User: How does a nanobody grip a site that mixes greasy side chains, polar backbone groups and charged arginines? The target is a TRAM domain-containing protein.

Target sequence: MHNTHVYGEVVDEFTVGARVATHPGTVAFLRGERYGEVVKVGRDVVHVKLDRTRRRSTFAPGMLAHMARD

Starting nanobody: EVQLLESGGGLVQPGGSLRLSCAASGFTISDDAMSWVRQAPGKGPEWVSGITARSGDTYYADSVQGRFTISRDNSKNTLYLQMNSLRAEDTAVYYCARADHNSDYDTYEDFYYDSRGQGTLVTVSS

A model of the two together, with the target as the first chain:
């Protein structure tokens, strides 16, 4: 899988279990948390379990890029 | 008290250069990730560049890649943005922002860090 650099516009673009890449402008990215898994799709935010720390953070859909198969 | 003070903005012709400064106080600048964010008149904020804590790895928005350089001088506790080959679309108020080192679970992630300065205006016009 690879980062498409195509960022979301609405939360409904994401589904639970999907792989996502964090936007470089987020605190998560700058701390080294580049990827994660969607664990919940909320009304205004997407909940992501981050790969390195296994911690959960919330993101507006514009802060997450869609991943694609190689 | 954390304070960030941006300076170095001004009026410049297309193709020109400017260096922005962000003087930090109340924390050691290399202990936190830092970003530059800009907001053009009538538009939403846009992330420009970031630098990681300690290691100092740098990242850039596609719109500025190859033209802008983020750096810091730890002895002066100051963040810089060297802007070259400026274009009209670079016109904006530029803010430096401290990326929060919040260790709490369920942290909200956004471009708009709580700790940023008042900004410095860059105008690129003939």
């Amino acid at each position: 899988m690879h980062n498409t650099h195509v960022y979301g516009e609405v939360v409904d673009e994401f589904t639970v279990g999907a792989r996502v890449a964090t936007h470089p402008g987020t605190v998560a990215f700058l701390r080294g948390e580049r990827y994660g898994e969607v664990v919940k799709v909320g009304r205004d935010v997407v909940h992501v379990k981050l790969d390195r720390t296994r911690r959960r953070s919330t993101f507006a859909p514009g802060m997450l890029a869609h991943m694609a198969r190689d | 008290e954390v304070q960030l003070l941006e300076s170095g903005g001004g009026l410049v012709q297309p193709g020109g250069s400017l260096r922005l400064s962000c003087a930090a106080s109340g924390f050691t600048i290399s202990d936190d990730a830092m970003s530059w964010v800009r907001q053009a008149p009538g538009k939403g904020p846009e992330w420009v560049s970031g630098i990681t804590a300690r290691s100092g790895d740098t990242y850039y928005a596609d719109s500025v890649q190859g033209r802008f350089t983020i750096s810091r001088d730890n002895s002066k506790n100051t963040l810089y943005l060297q802007m070259n080959s400026l274009r009209a679309e670079d016109t904006a108020v530029y803010y430096c922002a401290r990326a929060d080192h919040n260790s709490d679970y369920d942290t909200y992630e956004d471009f708009y860090y709580d700790s940023r300065g008042q900004g410095t205006l860059v105008t690129v016009s003939s």

Reply: It has to cover the nonpolar surface while giving the polar groups it buries new partners. Here that means a short target helix, V27 to R31, with neighbouring loops and a strand carrying T58 and F59. Every structure and binding outcome discussed here is computed, not measured. Numbering is sequential along each chain, without an antibody scheme, and "the reference" is the best design so far.

User: True or false: D104A in the binder's CDR3 changes predicted binding very little.

Reply: False; predicted binding deteriorates, so the starting design remains the reference. D104 only grazes target R55, while alanine makes no steady contact, and binder Y108 loses its packing on target T58. A weak attraction between aspartate and arginine may be what is missed.

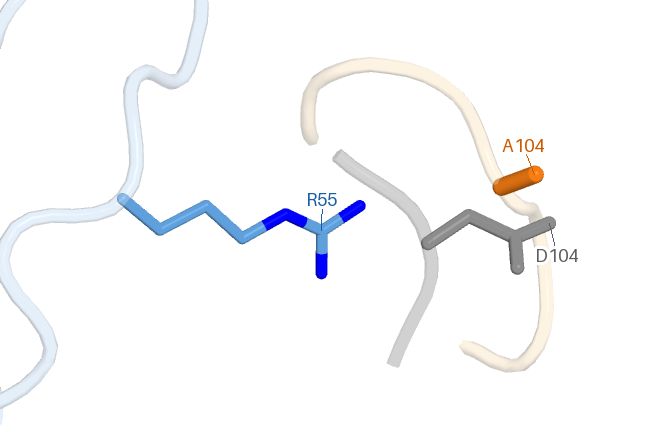
D104A beside target R55, with the old side chain gray, the new one orange and the target blue. The close-ups each come from a single predicted structure, whose polar contacts are dashed; the text goes by what most predictions agree on, which may be fewer bonds.

User: Before I order D100G with Y113P, both in CDR3, are they expected to hurt binding?

Reply: Yes, predicted binding suffers badly, and both are dropped. In the reference, D100 makes a backbone hydrogen bond with target R31, while Y113 bonds to the backbone of target G25 and rests against V27. The variant cannot be placed reliably on the target. Glycine loosens a loop and proline constrains it, so either could distort CDR3.

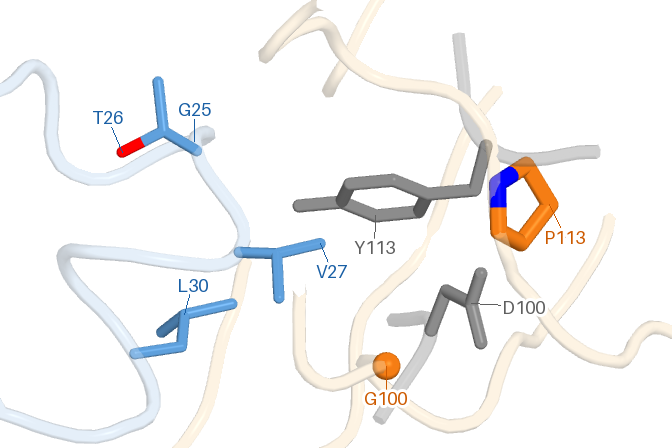
D100G and Y113P with target G25, T26, V27 and L30.

User: Is the variant with A33G in CDR1 and E109L in CDR3 predicted to be a better binder than the reference?

Reply: Yes, it is the better predicted binder and becomes the reference. Glycine gives up most of A33's contact with target L30. E109 lies against target T26, V27, A28 and F59 and hydrogen-bonds to the backbone of V27, A28 and T58, whereas leucine merely brushes A60.

However, the binder shifts. Its A53 gains a backbone-to-backbone hydrogen bond with target L30, its A99 reaches that same leucine, and its D57 forms a salt bridge with target R34. These gains plausibly outweigh the losses, though neither substitution can be credited alone.

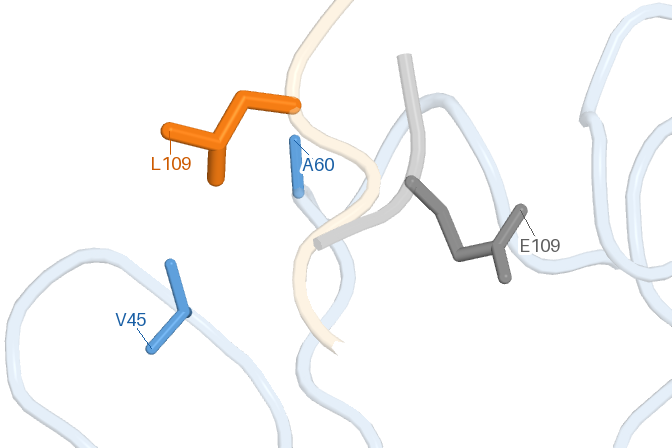
E109L with target V45 and A60, the old binder superimposed on the new pose.

User: Does the variant with A53F in CDR2 and T107Y in CDR3 bind less well in the predictions?

Reply: No, it is predicted to bind about as well, and the reference stays. F53 keeps the backbone bond to target L30 and adds contact with R31. T107 hardly reaches target T58, whereas tyrosine lies against F59 and A60. Binder Y112 also gains a hydrogen bond to target G25. The added contacts bring no evident benefit.

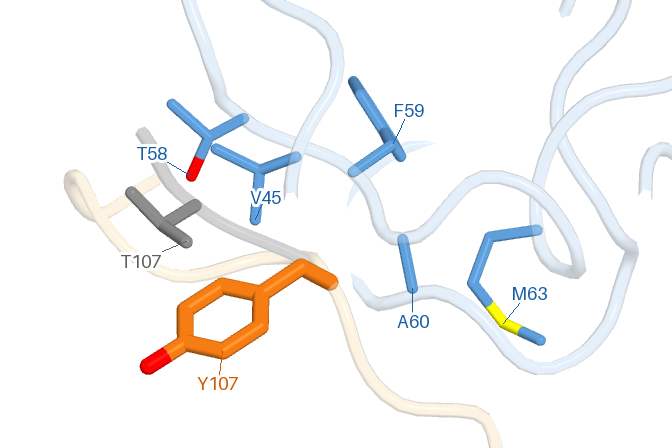
T107Y with target V45, T58, F59, A60 and M63, the old binder superimposed on the new pose.

User: True or false: A99W in CDR3 leaves modelled binding nearly unchanged.

Reply: False; modelled binding deteriorates sharply, so alanine stays. A99 nestles against target V27 and L30, and with tryptophan no dependable binding arrangement emerges. The large ring probably cannot fit against the helix.

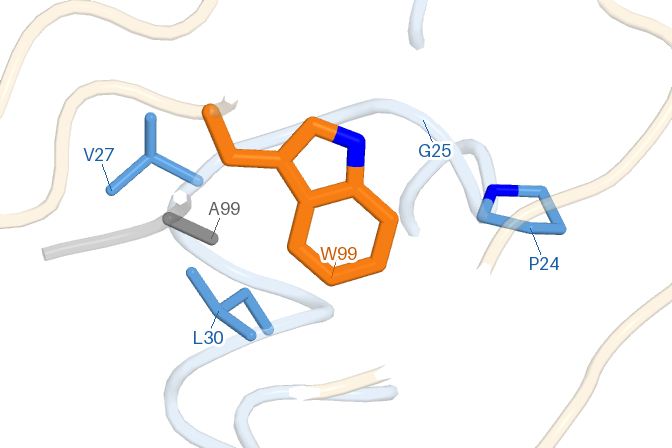
A99W with target P24, G25, V27 and L30.

User: Before F111Y in CDR3 goes on the order sheet, does it hurt predicted binding?

Reply: No, it is predicted to help, and it joins the reference. F111 contacts target H23, G25 and M63. Tyrosine instead sits against G25 and V27 and hydrogen-bonds to the G25 backbone, suggesting that a ring with a hydroxyl suits this partly polar spot. Binder Y105, D106 and T107 gain contacts with target A60, T26 and M63, respectively, while binder A99 loses target L30.

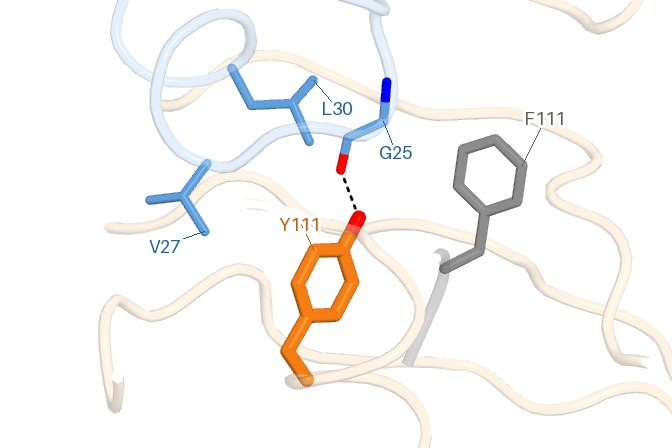
F111Y with target G25, V27 and L30, the old binder superimposed on the new pose.

User: Is the CDR3 variant Y108Q expected to bind less well than this reference?

Reply: Yes, far less well by prediction, so Y108 stays. Its ring now covers target H23, G25 and M63. Glutamine moves to target T26 and F59 as the binder shifts, bonding to the backbone of V27, T58 and A60. Binder D104 and Y105 lose their holds, and the new hydrogen bonds apparently cannot make up for the lost aromatic packing.

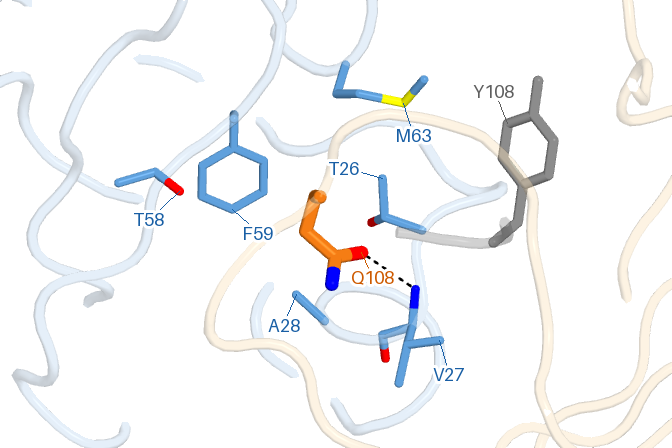
Y108Q with target T26, V27, A28, T58, F59 and M63, the old binder superimposed on the new pose.

User: True or false: G50I with I51F, in CDR2, makes little difference to computed binding.

Reply: False; computed binding is much worse, and neither is kept. Both original residues only skim target L30, and the variant finds no trustworthy position on the target. Added bulk may crowd the interface or the nanobody's own fold, but the two effects cannot be separated here.

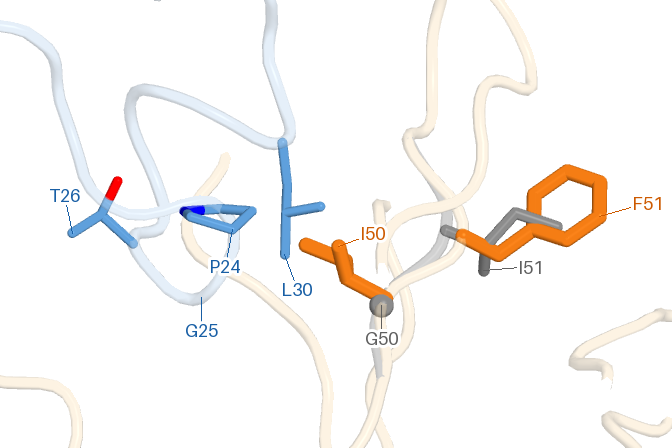
G50I and I51F with target P24, G25, T26 and L30, the variant superimposed on the earlier pose.

User: Before I order Y59R in CDR2 with D106K in CDR3, should I expect weaker binding?

Reply: Yes, predicted binding suffers greatly, and the reference stands. Arginine retains Y59's packing on target P24 and F29 but replaces a hydrogen bond to R34 with a nearby like charge. D106 contacts target T26, V27 and F59 and bonds to the backbone of V27, A28 and T58; lysine manages only a backbone bond with V27. Neighbouring CDR3 contacts rearrange too. Aspartate suits the exposed NH groups at the start of a helix, so either new positive charge could be responsible.

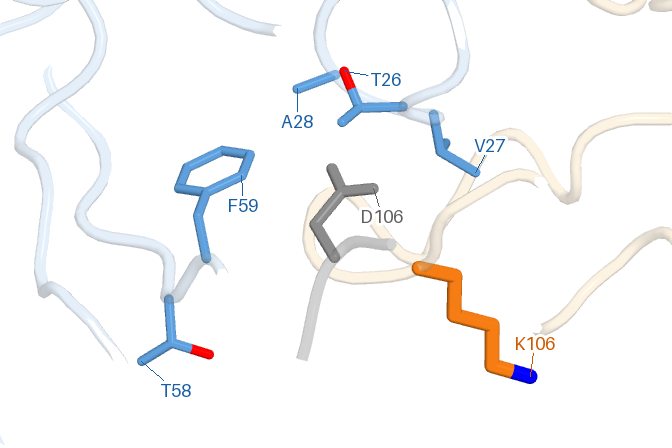
D106K with target T26, V27, A28, T58 and F59.

User: Does A53Y with T107H make a better predicted binder?

Reply: No, a much poorer one in the predictions, so both are discarded. Y53 keeps the backbone bond to target L30 and adds packing on R31. H107 loses threonine's contact with target M63 and only grazes G25 and T26. Despite some gains elsewhere, binder W47, Y59 and Y105 lose target H23, P24 and A60, respectively. That scattered loss may explain the result, without singling out either substitution.

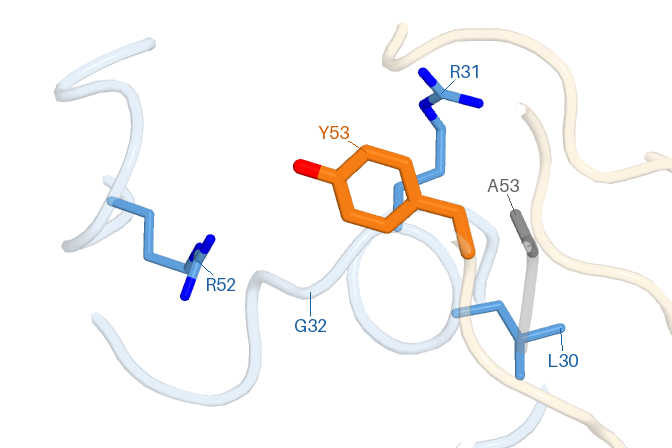
A53Y with target L30, R31, G32 and R52.

User: Does the D104N variant bind less well, as modelled?

Reply: No, it is modelled to bind about as well, and D104 is retained. Both residues make a backbone hydrogen bond with target T58, so the charge seems dispensable in this arrangement.

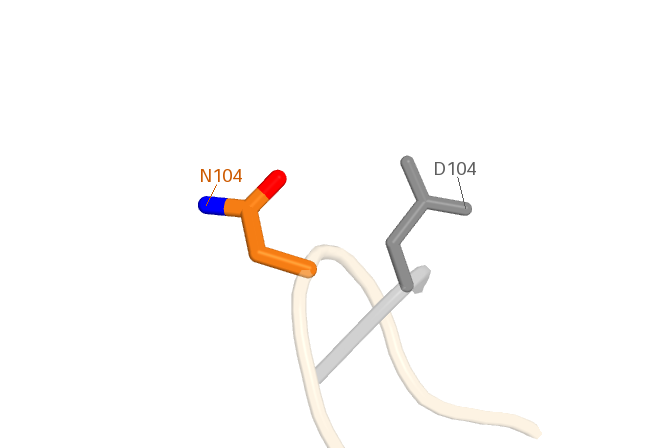
D104N, the old binder superimposed on the new pose, with no target residue near enough to draw.

User: True or false: A53F with A99I changes expected binding very little.

Reply: False; expected binding falls steeply, and neither is adopted. In the reference, A53 bonds to the backbone of target L30 and A99 touches target V27, but the variant yields no reliable complex. F53 is tolerated in an earlier pair, which casts suspicion on I99 without proving it.

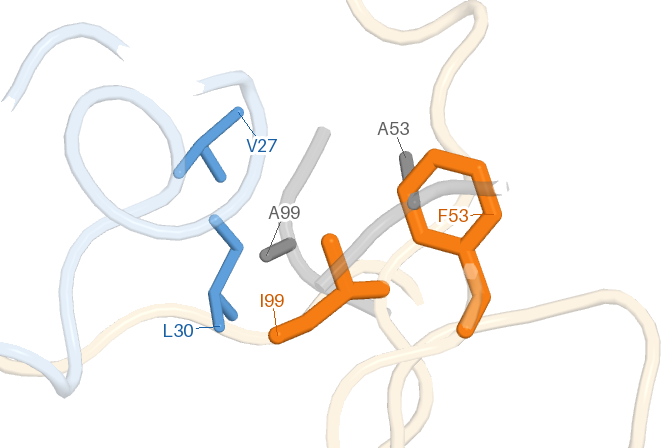
A99I and A53F with target V27 and L30.

User: Before I order M34Q in CDR1 with T52S in CDR2, do they harm predicted binding?

Reply: No, the prediction is essentially neutral, and the reference is unchanged. Binder position 34 stays at the fringe of target L30, and serine packs against that leucine as threonine does. The T52 methyl group appears unnecessary.

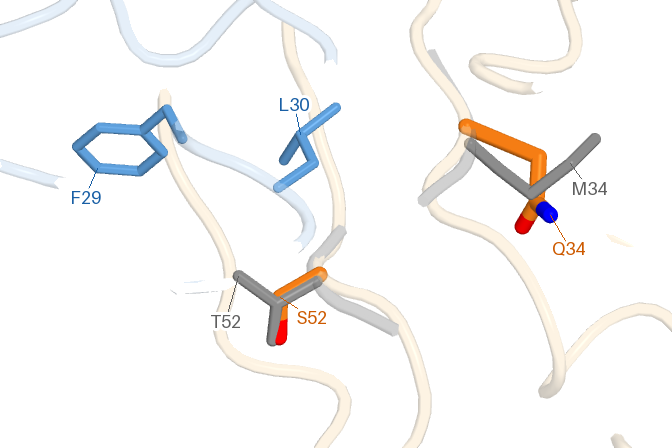
T52S and M34Q with target F29 and L30.

User: Is A99I alone predicted to give a better binder?

Reply: No, it is predicted to be far poorer, and A99 remains. Alanine's contact with target V27 gives way to a complex too uncertain to interpret. Taken with tryptophan, this suggests that the position lacks room for larger side chains, even hydrophobic ones.

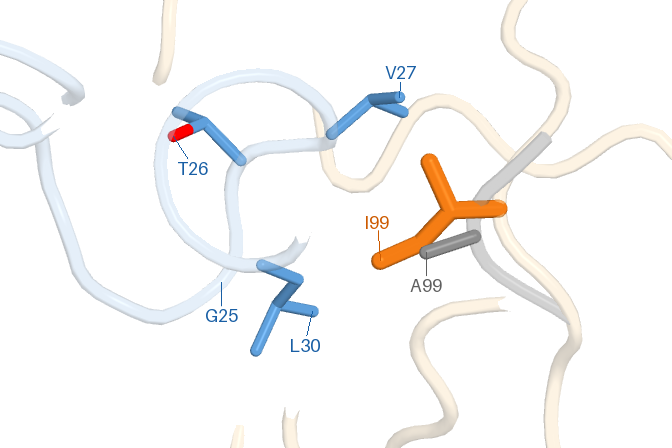
A99I with target G25, T26, V27 and L30, the variant superimposed on the earlier pose.

User: Is H101V in CDR3 expected to bind less well?

Reply: No, computed binding is on par, and histidine stays. H101 lightly brushes target V27 and R31, and valine brushes only R31, so there is probably little to lose.

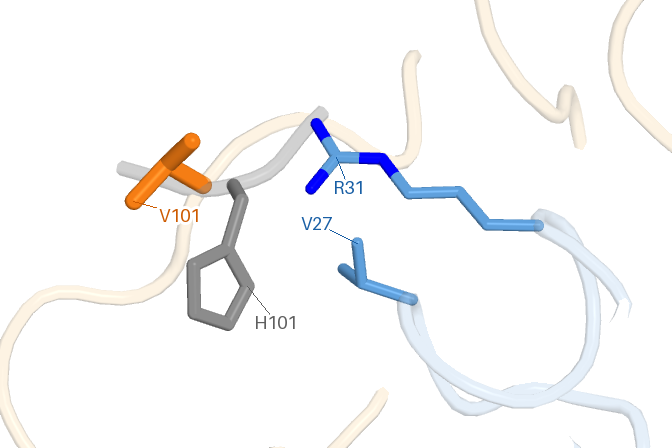
H101V with target V27 and R31.

User: True or false: D32E with S35P, in CDR1, hardly alters predicted binding.

Reply: False; predicted binding deteriorates greatly, and both are rejected. D32 scarcely meets target R31, while glutamate forms a salt bridge with it. S35 skims target G25 and L30, while proline packs against L30. Binder A99 and D104 gain contacts, though T107 loses target M63. These changes do not explain so large a drop; proline may strain the nanobody's backbone.

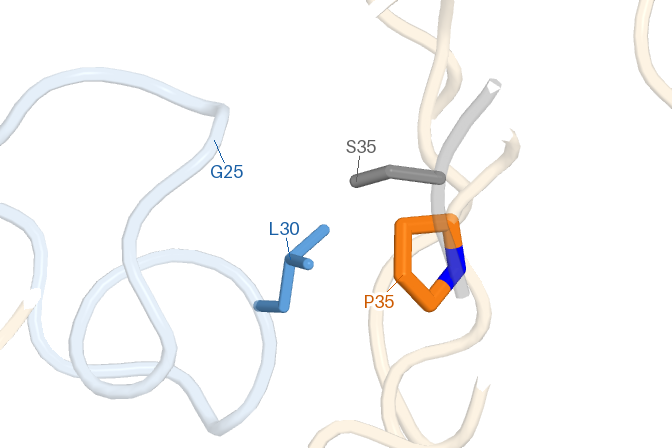
S35P with target G25 and L30.

User: Which design comes out best overall?

Reply: The one carrying A33G, E109L and F111Y. It is predicted to bind far better than the start, with a confidently modelled interface.

Final sequence: EVQLLESGGGLVQPGGSLRLSCAASGFTISDDGMSWVRQAPGKGPEWVSGITARSGDTYYADSVQGRFTISRDNSKNTLYLQMNSLRAEDTAVYYCARADHNSDYDTYLDYYYDSRGQGTLVTVSS

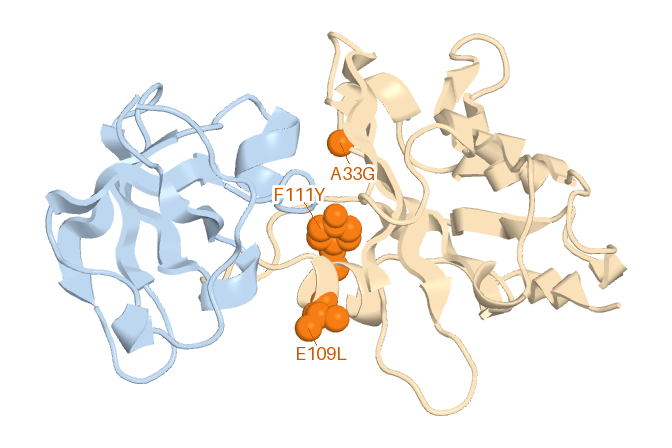
The final complex, with the target pale blue, the binder pale orange and side chains that differ from the start as orange spheres.

User: What does this target want from a binder?

Reply: The predictions favor aromatic side chains around the target's H23 to G25 loop: binder W47, Y59, Y108 and Y111, with tyrosine preferred to phenylalanine at 111. Along the helix, they favor D106 bonding to the backbone of target V27 and A28, a small A99 against V27, and binder T52 and the A53 backbone at target L30. Target R34 is met by an acidic D57 and a hydrogen bond from Y59. Binder Y105 covers target V45 and A60, T107 meets target M63, and aspartate or asparagine at 104 holds target T58.

The predictions argue against bulk at binder position 99 and glutamine at 108. With less certainty, because the substitutions come in pairs, they also disfavor positive charge at 59 and 106, larger residues at 50 and 51, glycine at 100, proline at 35 or 113, and Y53 combined with H107.